The target is a DUF1643 domain-containing protein from Paenibacillus, and the binder is a nanobody. Each is numbered sequentially along the chain shown.

Target sequence: MERNSRLLAILSWGGRTIIIEEILQVSARNIYDEEECCRYSLTRCWDSTKDKSTIIMFNPARVNPMPFRLGSTLSNIVSHLEKENVGSIEVVNLYPYVTDKKKSLPRSERKFNTKNFQYIKEAVNSSNIVVLFWGNDGIASRNPKFIKLLKENSEKLRCFRVTPKNCPDYIYGLSLKIHSLQKCTISENGDITIKN

Starting nanobody: QVQLQESGGGLVQPGGSLRLSCAASGDISNFYLEGWYRQSPGKQRELVATIRNGGITNHVYSVKGRFTISRENAKNAWYLQMNSLKPEDTGVYYCHARLDDGSRSWGQGTQVTVSS

Co-folded model of the target and the binder:
């Protein structure tokens, strides 16, 4: 997505006012597996000249097909990322099965998914920032391949806070006033610690 | 053990309609996804439609607008309403379920033939 400089000038009496039309574009992509009922990736780009961020969440909810509607949680994360010179996001998940509530995720779908991991890996490797936002988890986030990927990308890792179980917290009502994006590290067992 | 049985297949002219039924017996409390697949002559079995908890449905592009999956929880049954049938819809239709233990259950199949 390209962005033209905006020029708005209001001249004094006898001068000329310049009216500028600015056309802004958003590209949107979702990657679904209809048979498995999985979403592997959701991408939104509003400024292709800026950095890309991956956001790793727990599992995908059903999304509104409208490209501009992200839901309140993702919109709040984007507000924080705009301060970091980010112009696009890619949302990937620990578990790819689509359901609207974390507690509705079937047990058989709470496993490390190798196909899903390839999407996580590609997103992380192509991003400048990786936001960890999955809440408590004891399975996919503890997988050695997942941990290795994050350790290899340690300079990119961010989260807002850490749960008592050393997981990157999921925060309802994330706000610019109360929360800030913080650098973090991942241990050999997958524990997340905020870097001070 | 869970057993699935299809019914409602048959011969129909192009443009016609059929309604397939899948009846489940046994303990279905651990089902989380029900669906229909079909297999045309000389082809691999392919997904047609799914229905999940909460009544959320999905239909593959080739049947969208013509087929509708539904579920009747009180009867432990789900259905495929097939309208505007085309010769390319000919095949054996299988009902399918995913169980929370990771296993999958299949029916024996019912023939649908769309021909003049």
């Amino acid at each position: 997505m390209e962005r033209n400089s905006r020029l708005l000038a209001i001249l004094s009496w006898g001068g000329r006012t310049i009216i500028i039309e600015e056309i802004l574009q958003v590209s949107a992509r979702n990657i679904y597996d209809e048979e498995e009922c999985c979403r592997y990736s959701l991408t939104r780009c509003w400024d292709s000249t800026k950095d890309k961020s991956t956001i790793i969440m727990f599992n995908p909810a059903r999304v509104n097909p409208m490209p501009f509607r992200l839901g309140s949680t993702l919109s709040n994360i984007v507000s924080h990322l705009e301060k970091e010179n980010v112009g696009s996001i890619e949302v990937v998940n620990l578990y790819p099965y689509v359901t609207d509530k974390k507690k509705s995720l079937p047990r058989s779908e709470r496993k490390f998914n190798t196909k899903n991991f390839q999407y996580i890996k590609e997103a992380v490797n192509s991003s400048n920032i990786v936001v960890l936002f999955w809440g408590n988890d004891g399975i996919a986030s503890r997988n050695p391949k997942f941990i290795k990927l994050l350790k290899e990308n340690s300079e990119k890792l961010r989260c807002f806070r850490v749960t008592p179980k050393n997981c990157p917290d999921y925060i309802y009502g994330l706000s610019l006033k109360i929360h800030s994006l913080q650098k973090c590290t991942i241990s050999e067992n997958g524990d997340i610690t905020i870097k001070n | 053990q869970v057993q699935l049985q299809e019914s409602g297949g048959g011969l129909v002219q192009p443009g016609g309609s059929l309604r397939l039924s899948c009846a489940a017996s046994g303990d279905i409390s651990n089902f989380y996804l029900e669906g229909w697949y079909r297999q045309s002559p000389g082809k691999q079995r392919e997904l047609v439609a799914t229905i999940r908890n909460g009544g959320i449905t999905n239909h593959v592009y080739s049947v969208k607008g013509r087929f509708t999956i539904s579920r009747e929880n009180a009867k432990n049954a789900w259905y495929l309403q097939m309208n505007s049938l085309k010769p390319e819809d000919t095949g054996v239709y299988y009902c399918h379920a995913r169980l929370d233990d990771g296993s999958r259950s299949w029916g024996q199949g019912t023939q649908v033939t769309v021909s003049s």

The site on the target comprises loop residues E34, E35, E36, Y97, V98 and P106, strand residue C37, and helical residues R107, S108 and E109. All structures and outcomes here are computed predictions, not experimental measurements. Each variant substitutes nanobody residues in the running best, initially the starting design, and is compared with it.

## Variant 1

N58->I + D100->N comes out far behind in the prediction. Beforehand, N58 in CDR2 only grazes target E34, while D100 in CDR3 hydrogen-bonds to the backbone of target R107 and S108. The variant has no reliable pose, so its contacts cannot explain the loss.

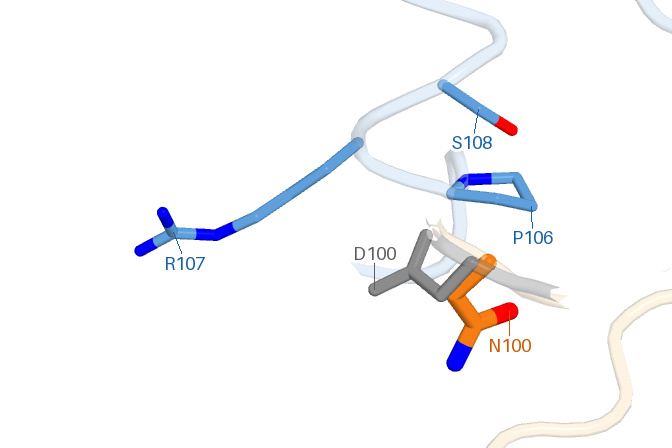
D100->N is overlaid on the earlier pose near target P106, R107 and S108, with the old side chain gray, the new one orange and target residues blue. Only one of the repeated predictions is pictured each time, with dashes for its possible hydrogen bonds; some don't hold up in repeat predictions, and the text doesn't count them.

## Variant 2

With R52->Y + R104->Y, the prediction falls far behind. R52 in CDR2 rests on target C37 and hydrogen-bonds to the target's V98 backbone, and R104 in CDR3 forms a salt bridge with target E36. No dependable pose emerges, but removing positive charges beside an acidic loop is a plausible cost.

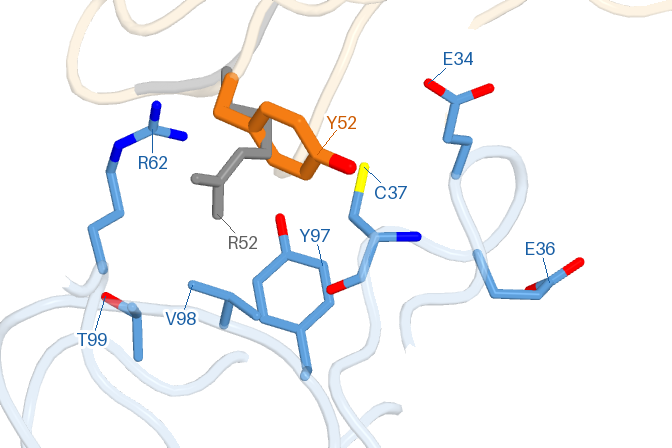
R52->Y is overlaid on the earlier pose near target C37, Y97 and V98.

## Variant 3

R52->M + R98->E also lands far behind. R98 in CDR3 forms salt bridges with target E36 and E109, which would probably repel a glutamate. Methionine, meanwhile, cannot supply the hydrogen bond of R52. The model finds no convincing pose.

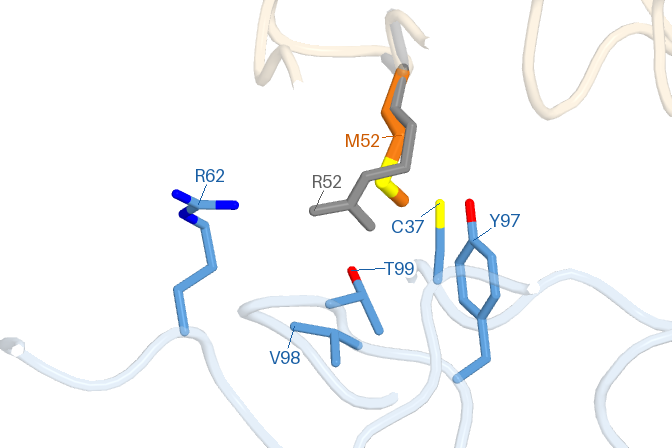
R52->M is overlaid on the earlier pose near target C37, Y97 and V98.

## Variant 4

The prediction puts L33->Y + R52->Y + R98->K far behind. L33 in CDR1 lies against target C37, as does R52, and bulky rings at both positions may crowd that spot. With the pose uncertain, no single substitution can be blamed.

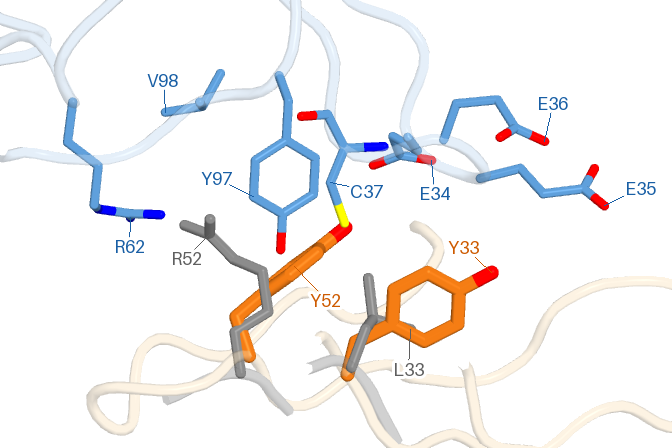
R52->Y and L33->Y are overlaid on the earlier pose near target E36, C37 and Y97.

## Variant 5

I56->L + R98->K comes out ahead and becomes the running best. Position 56 in CDR2 has no lasting target contact with either residue. K98 keeps the salt bridges to target E36 and E109 but gives up arginine's hydrogen bond to the E36 backbone. Lysine thus suits this acidic pair, although the contacts do not explain the gain.

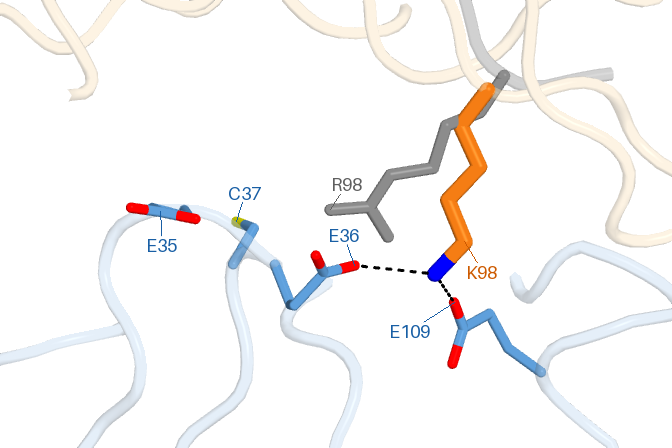
R98->K is shown with target E35, E36, C37 and E109.

## Variant 6

L99->Q + D100->Q moves ahead in the prediction and is carried forward. Position 99 in CDR3 only brushes target S108, before and after. Q100 loses the salt bridge that D100 makes with target R107 in the previous design, but keeps the hydrogen bonds to the R107 backbone and S108, and adds packing on P106. Its longer, neutral side chain may fit better, though Q99 could also contribute.

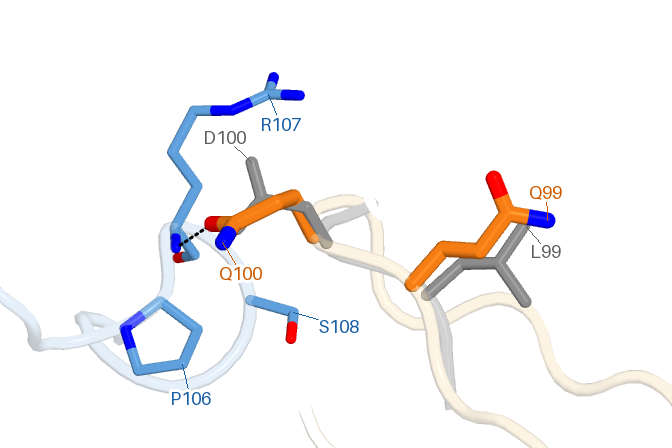
D100->Q and L99->Q are shown with target P106, R107 and S108.

## Variant 7

Y32->D + N58->K + D101->E finishes far behind. Y32 in CDR1 packs against target Y97, P106 and E109 and hydrogen-bonds to S108 and E109. N58 by now hydrogen-bonds to target E34, while D101 is peripheral. No reliable pose results, perhaps because aspartate removes the ring and puts a negative charge near E109.

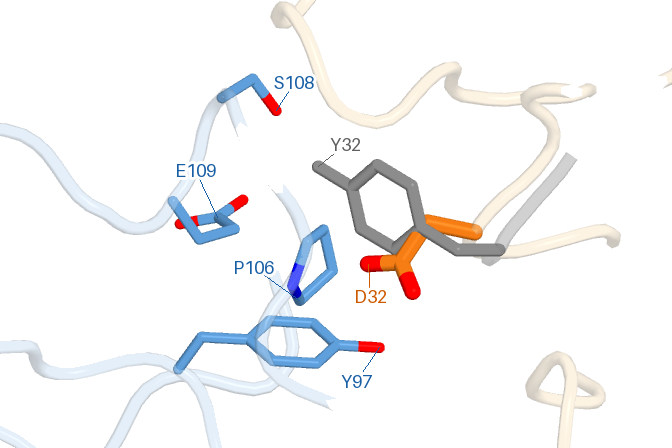
Y32->D is overlaid on the earlier pose near target Y97, P106, S108 and E109.

## Variant 8

Y32->L + G102->Y + R104->K trails far behind in the prediction. Leucine lacks the flat ring and hydroxyl of Y32, tyrosine adds bulk where G102 skims target S108, and lysine shortens the side chain that pairs with target E36. Without a trustworthy pose, these effects cannot be separated.

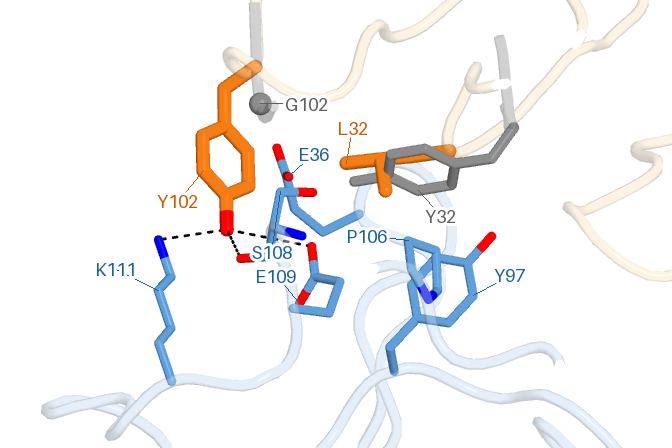
Y32->L and G102->Y are shown with target residues including Y97, P106, S108 and E109.

## Variant 9

For Y32->F + K98->R + Q100->D, the predicted result is far behind. F32 still packs on target Y97 and P106, but loses the hydrogen bond to S108 and its hold on E109. R98 regains the bond to the target's E36 backbone, and D100 keeps the hydrogen bonds of Q100. Elsewhere, nanobody Y37 gains a hydrogen bond to target E35, and L33 loses its packing on E36. The missing tyrosine hydroxyl is a likely cost.

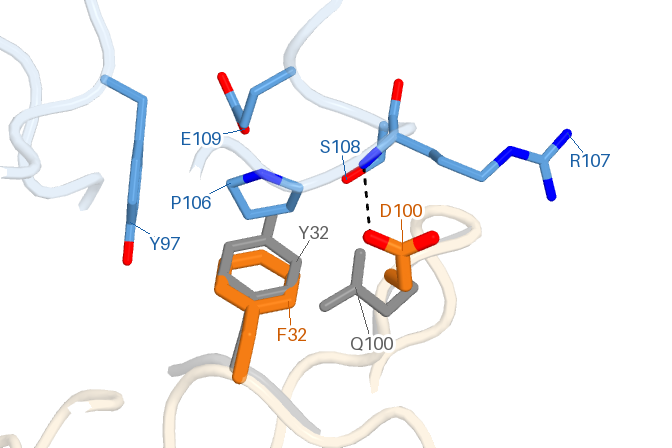
Q100->D and Y32->F are shown with target Y97, P106, R107, S108 and E109.

## Variant 10

Y32->I + N58->K + Q100->D comes out far behind. Isoleucine can reproduce neither the aromatic packing of Y32 nor its bonds to target S108 and E109. The residues facing target E34 and P106 change too, and the pose is too uncertain to apportion the loss.

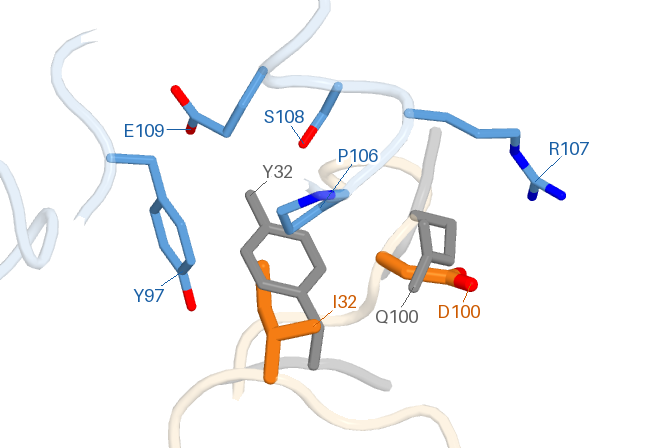
Q100->D and Y32->I are shown with target Y97, P106, R107, S108 and E109.

## Variant 11

The pair Y32->F + Q100->D ends far behind in the prediction. This is variant 9 with K98 retained, so that loss does not require R98. F32 again lacks the hydrogen bonds to target S108 and E109, and a salt bridge from D100 to target R107 does not compensate.

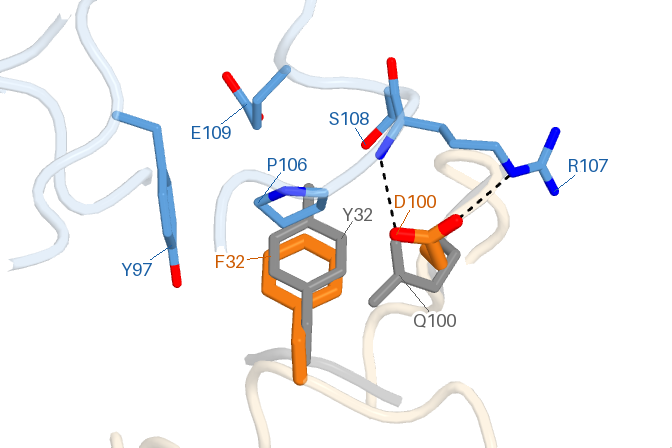
Q100->D and Y32->F appear beside target Y97, P106, R107, S108 and E109.

## Variant 12

L33->I + E34->M + T50->N pulls ahead and becomes the running best. Where L33 packs only on target E36, the branched I33 also reaches C37 and Y97. N50 in CDR2 hydrogen-bonds to the backbone of target E34, whereas T50 has no persistent contact. The nanobody's own residue 34 makes no stable target contact in either form. The added packing and hydrogen bond may both help.

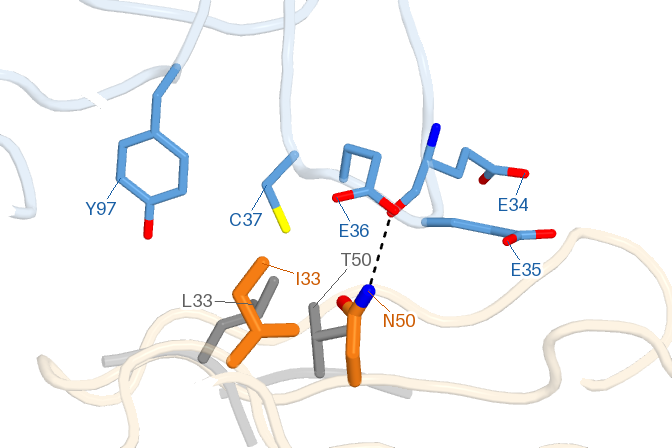
L33->I and T50->N are shown with target E34, E35, E36, C37 and Y97.

## Variant 13

Y32->F + Q100->N comes out behind in the prediction. F32 preserves the packing on target Y97, P106 and E109 but not the hydrogen bonds. The shorter N100 keeps its main-chain bonds to target S108 while losing P106 and the R107 backbone. Either change could account for the setback.

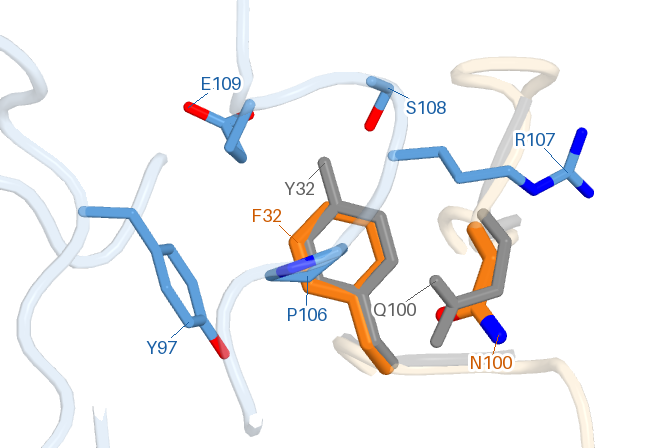
Y32->F and Q100->N are shown with target Y97, P106, R107, S108 and E109.

## Variant 14

The prediction places I33->L + R52->I + N58->H far behind. L33 retains target C37 but loses E36 and Y97. I52 packs on C37 and Y97 as arginine does, yet cannot hydrogen-bond to the target's V98 backbone. H58 still bonds to target E34, and the Y32 backbone gains a bond to Y97, so the cost more likely lies at positions 33 and 52.

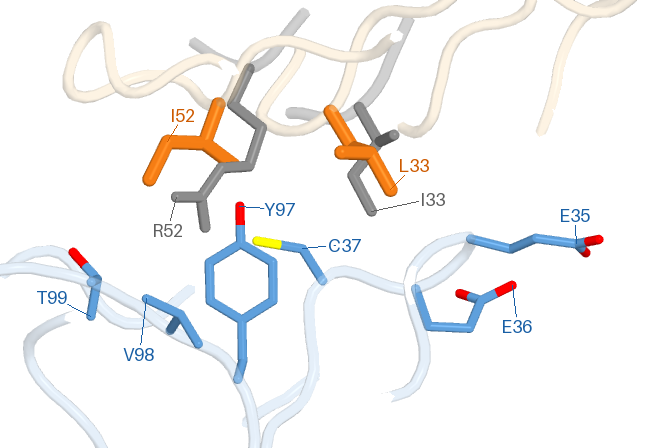
R52->I and I33->L are shown with target residues including E36, C37, Y97 and V98.

## Variant 15

Y32->G + Q99->R + G102->P drops far behind. With no side chain, G32 keeps only a faint contact with target Y97. R99 remains marginal, P102 settles against target S108, and Q100 loses its bond to the R107 backbone. Removing the tyrosine probably matters most, although proline may also distort CDR3.

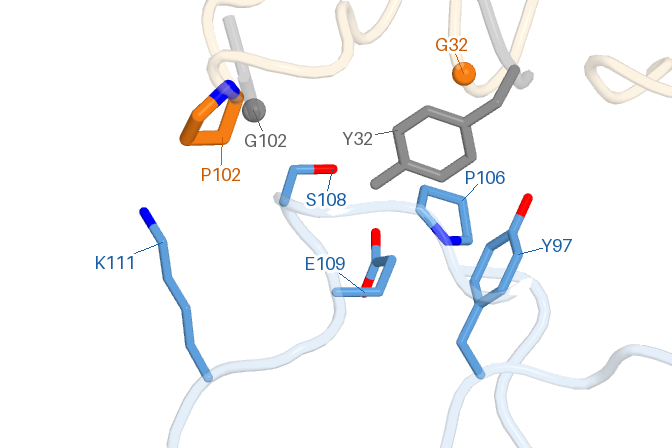
Y32->G and G102->P are shown with target Y97, P106, S108, E109 and K111.

## Variant 16

N58->K + D101->S falls behind in the prediction. K58 replaces asparagine's hydrogen bond to target E34 with packing and a salt bridge, while position 101 stays at the fringe of target R107 and S108. The contacts offer no clear reason for the loss, but a new charge pair evidently does not guarantee a gain.

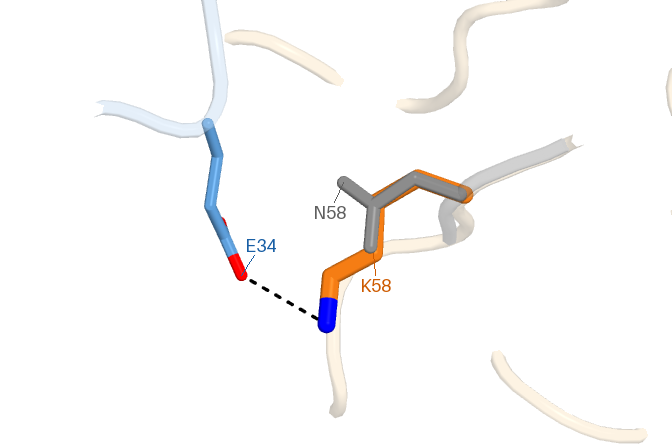
N58->K is shown with target E34.

## Variant 17

With N50->T + Q100->N, the design comes out behind. T50 gives up the bond to the backbone of target E34 and only grazes C37. As in variant 13, N100 loses target P106 and the R107 backbone, suggesting that this amide needs glutamine's reach, though neither variant tests it alone.

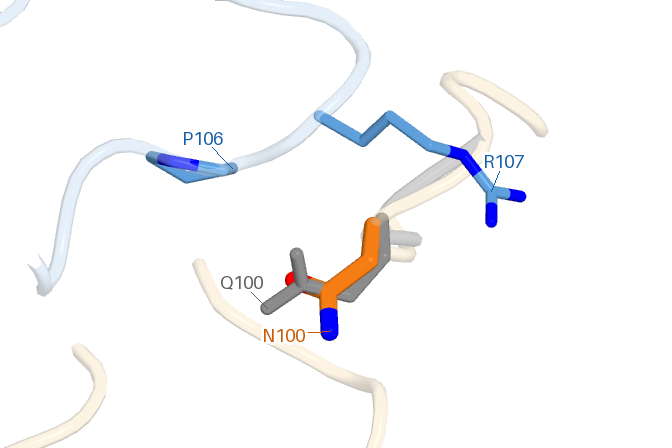
Q100->N is shown with target P106 and R107.

## What this target wants

The overall best is variant 12, which carries L33->I + E34->M + T50->N + I56->L + R98->K + L99->Q + D100->Q. It comes out far ahead of the start in the prediction, with a confidently modelled interface.

Final nanobody: QVQLQESGGGLVQPGGSLRLSCAASGDISNFYIMGWYRQSPGKQRELVANIRNGGLTNHVYSVKGRFTISRENAKNAWYLQMNSLKPEDTGVYYCHAKQQDGSRSWGQGTQVTVSS

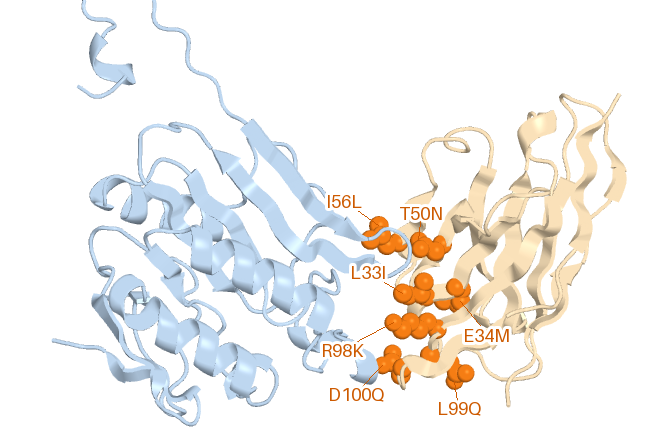
The final complex shows the target in pale blue and the nanobody in pale orange, with side chains that differ from the start as orange spheres.

Because substitutions always come in groups, preferences at single positions are inferences. The predictions favor tyrosine at nanobody position 32, with a ring to pack on target Y97 and P106 and a hydroxyl for S108 and E109. They favor isoleucine at 33 against target E36, C37 and Y97, and arginine at 52 to combine packing with a bond to the target's V98 backbone. Glutamine at 100 suits the target's P106 to S108 stretch.

Along the acidic loop, the predictions favor positive side chains, K98 for target E36 and E109 and R104 for E36, but neutral asparagines at 50 and 58 for target E34. Framework residues Y37 and L47 supply packing on target E35. The changes to avoid are replacing Y32 or R52, placing an acid at 98, shortening Q100, and trading established hydrogen bonds for a salt bridge alone.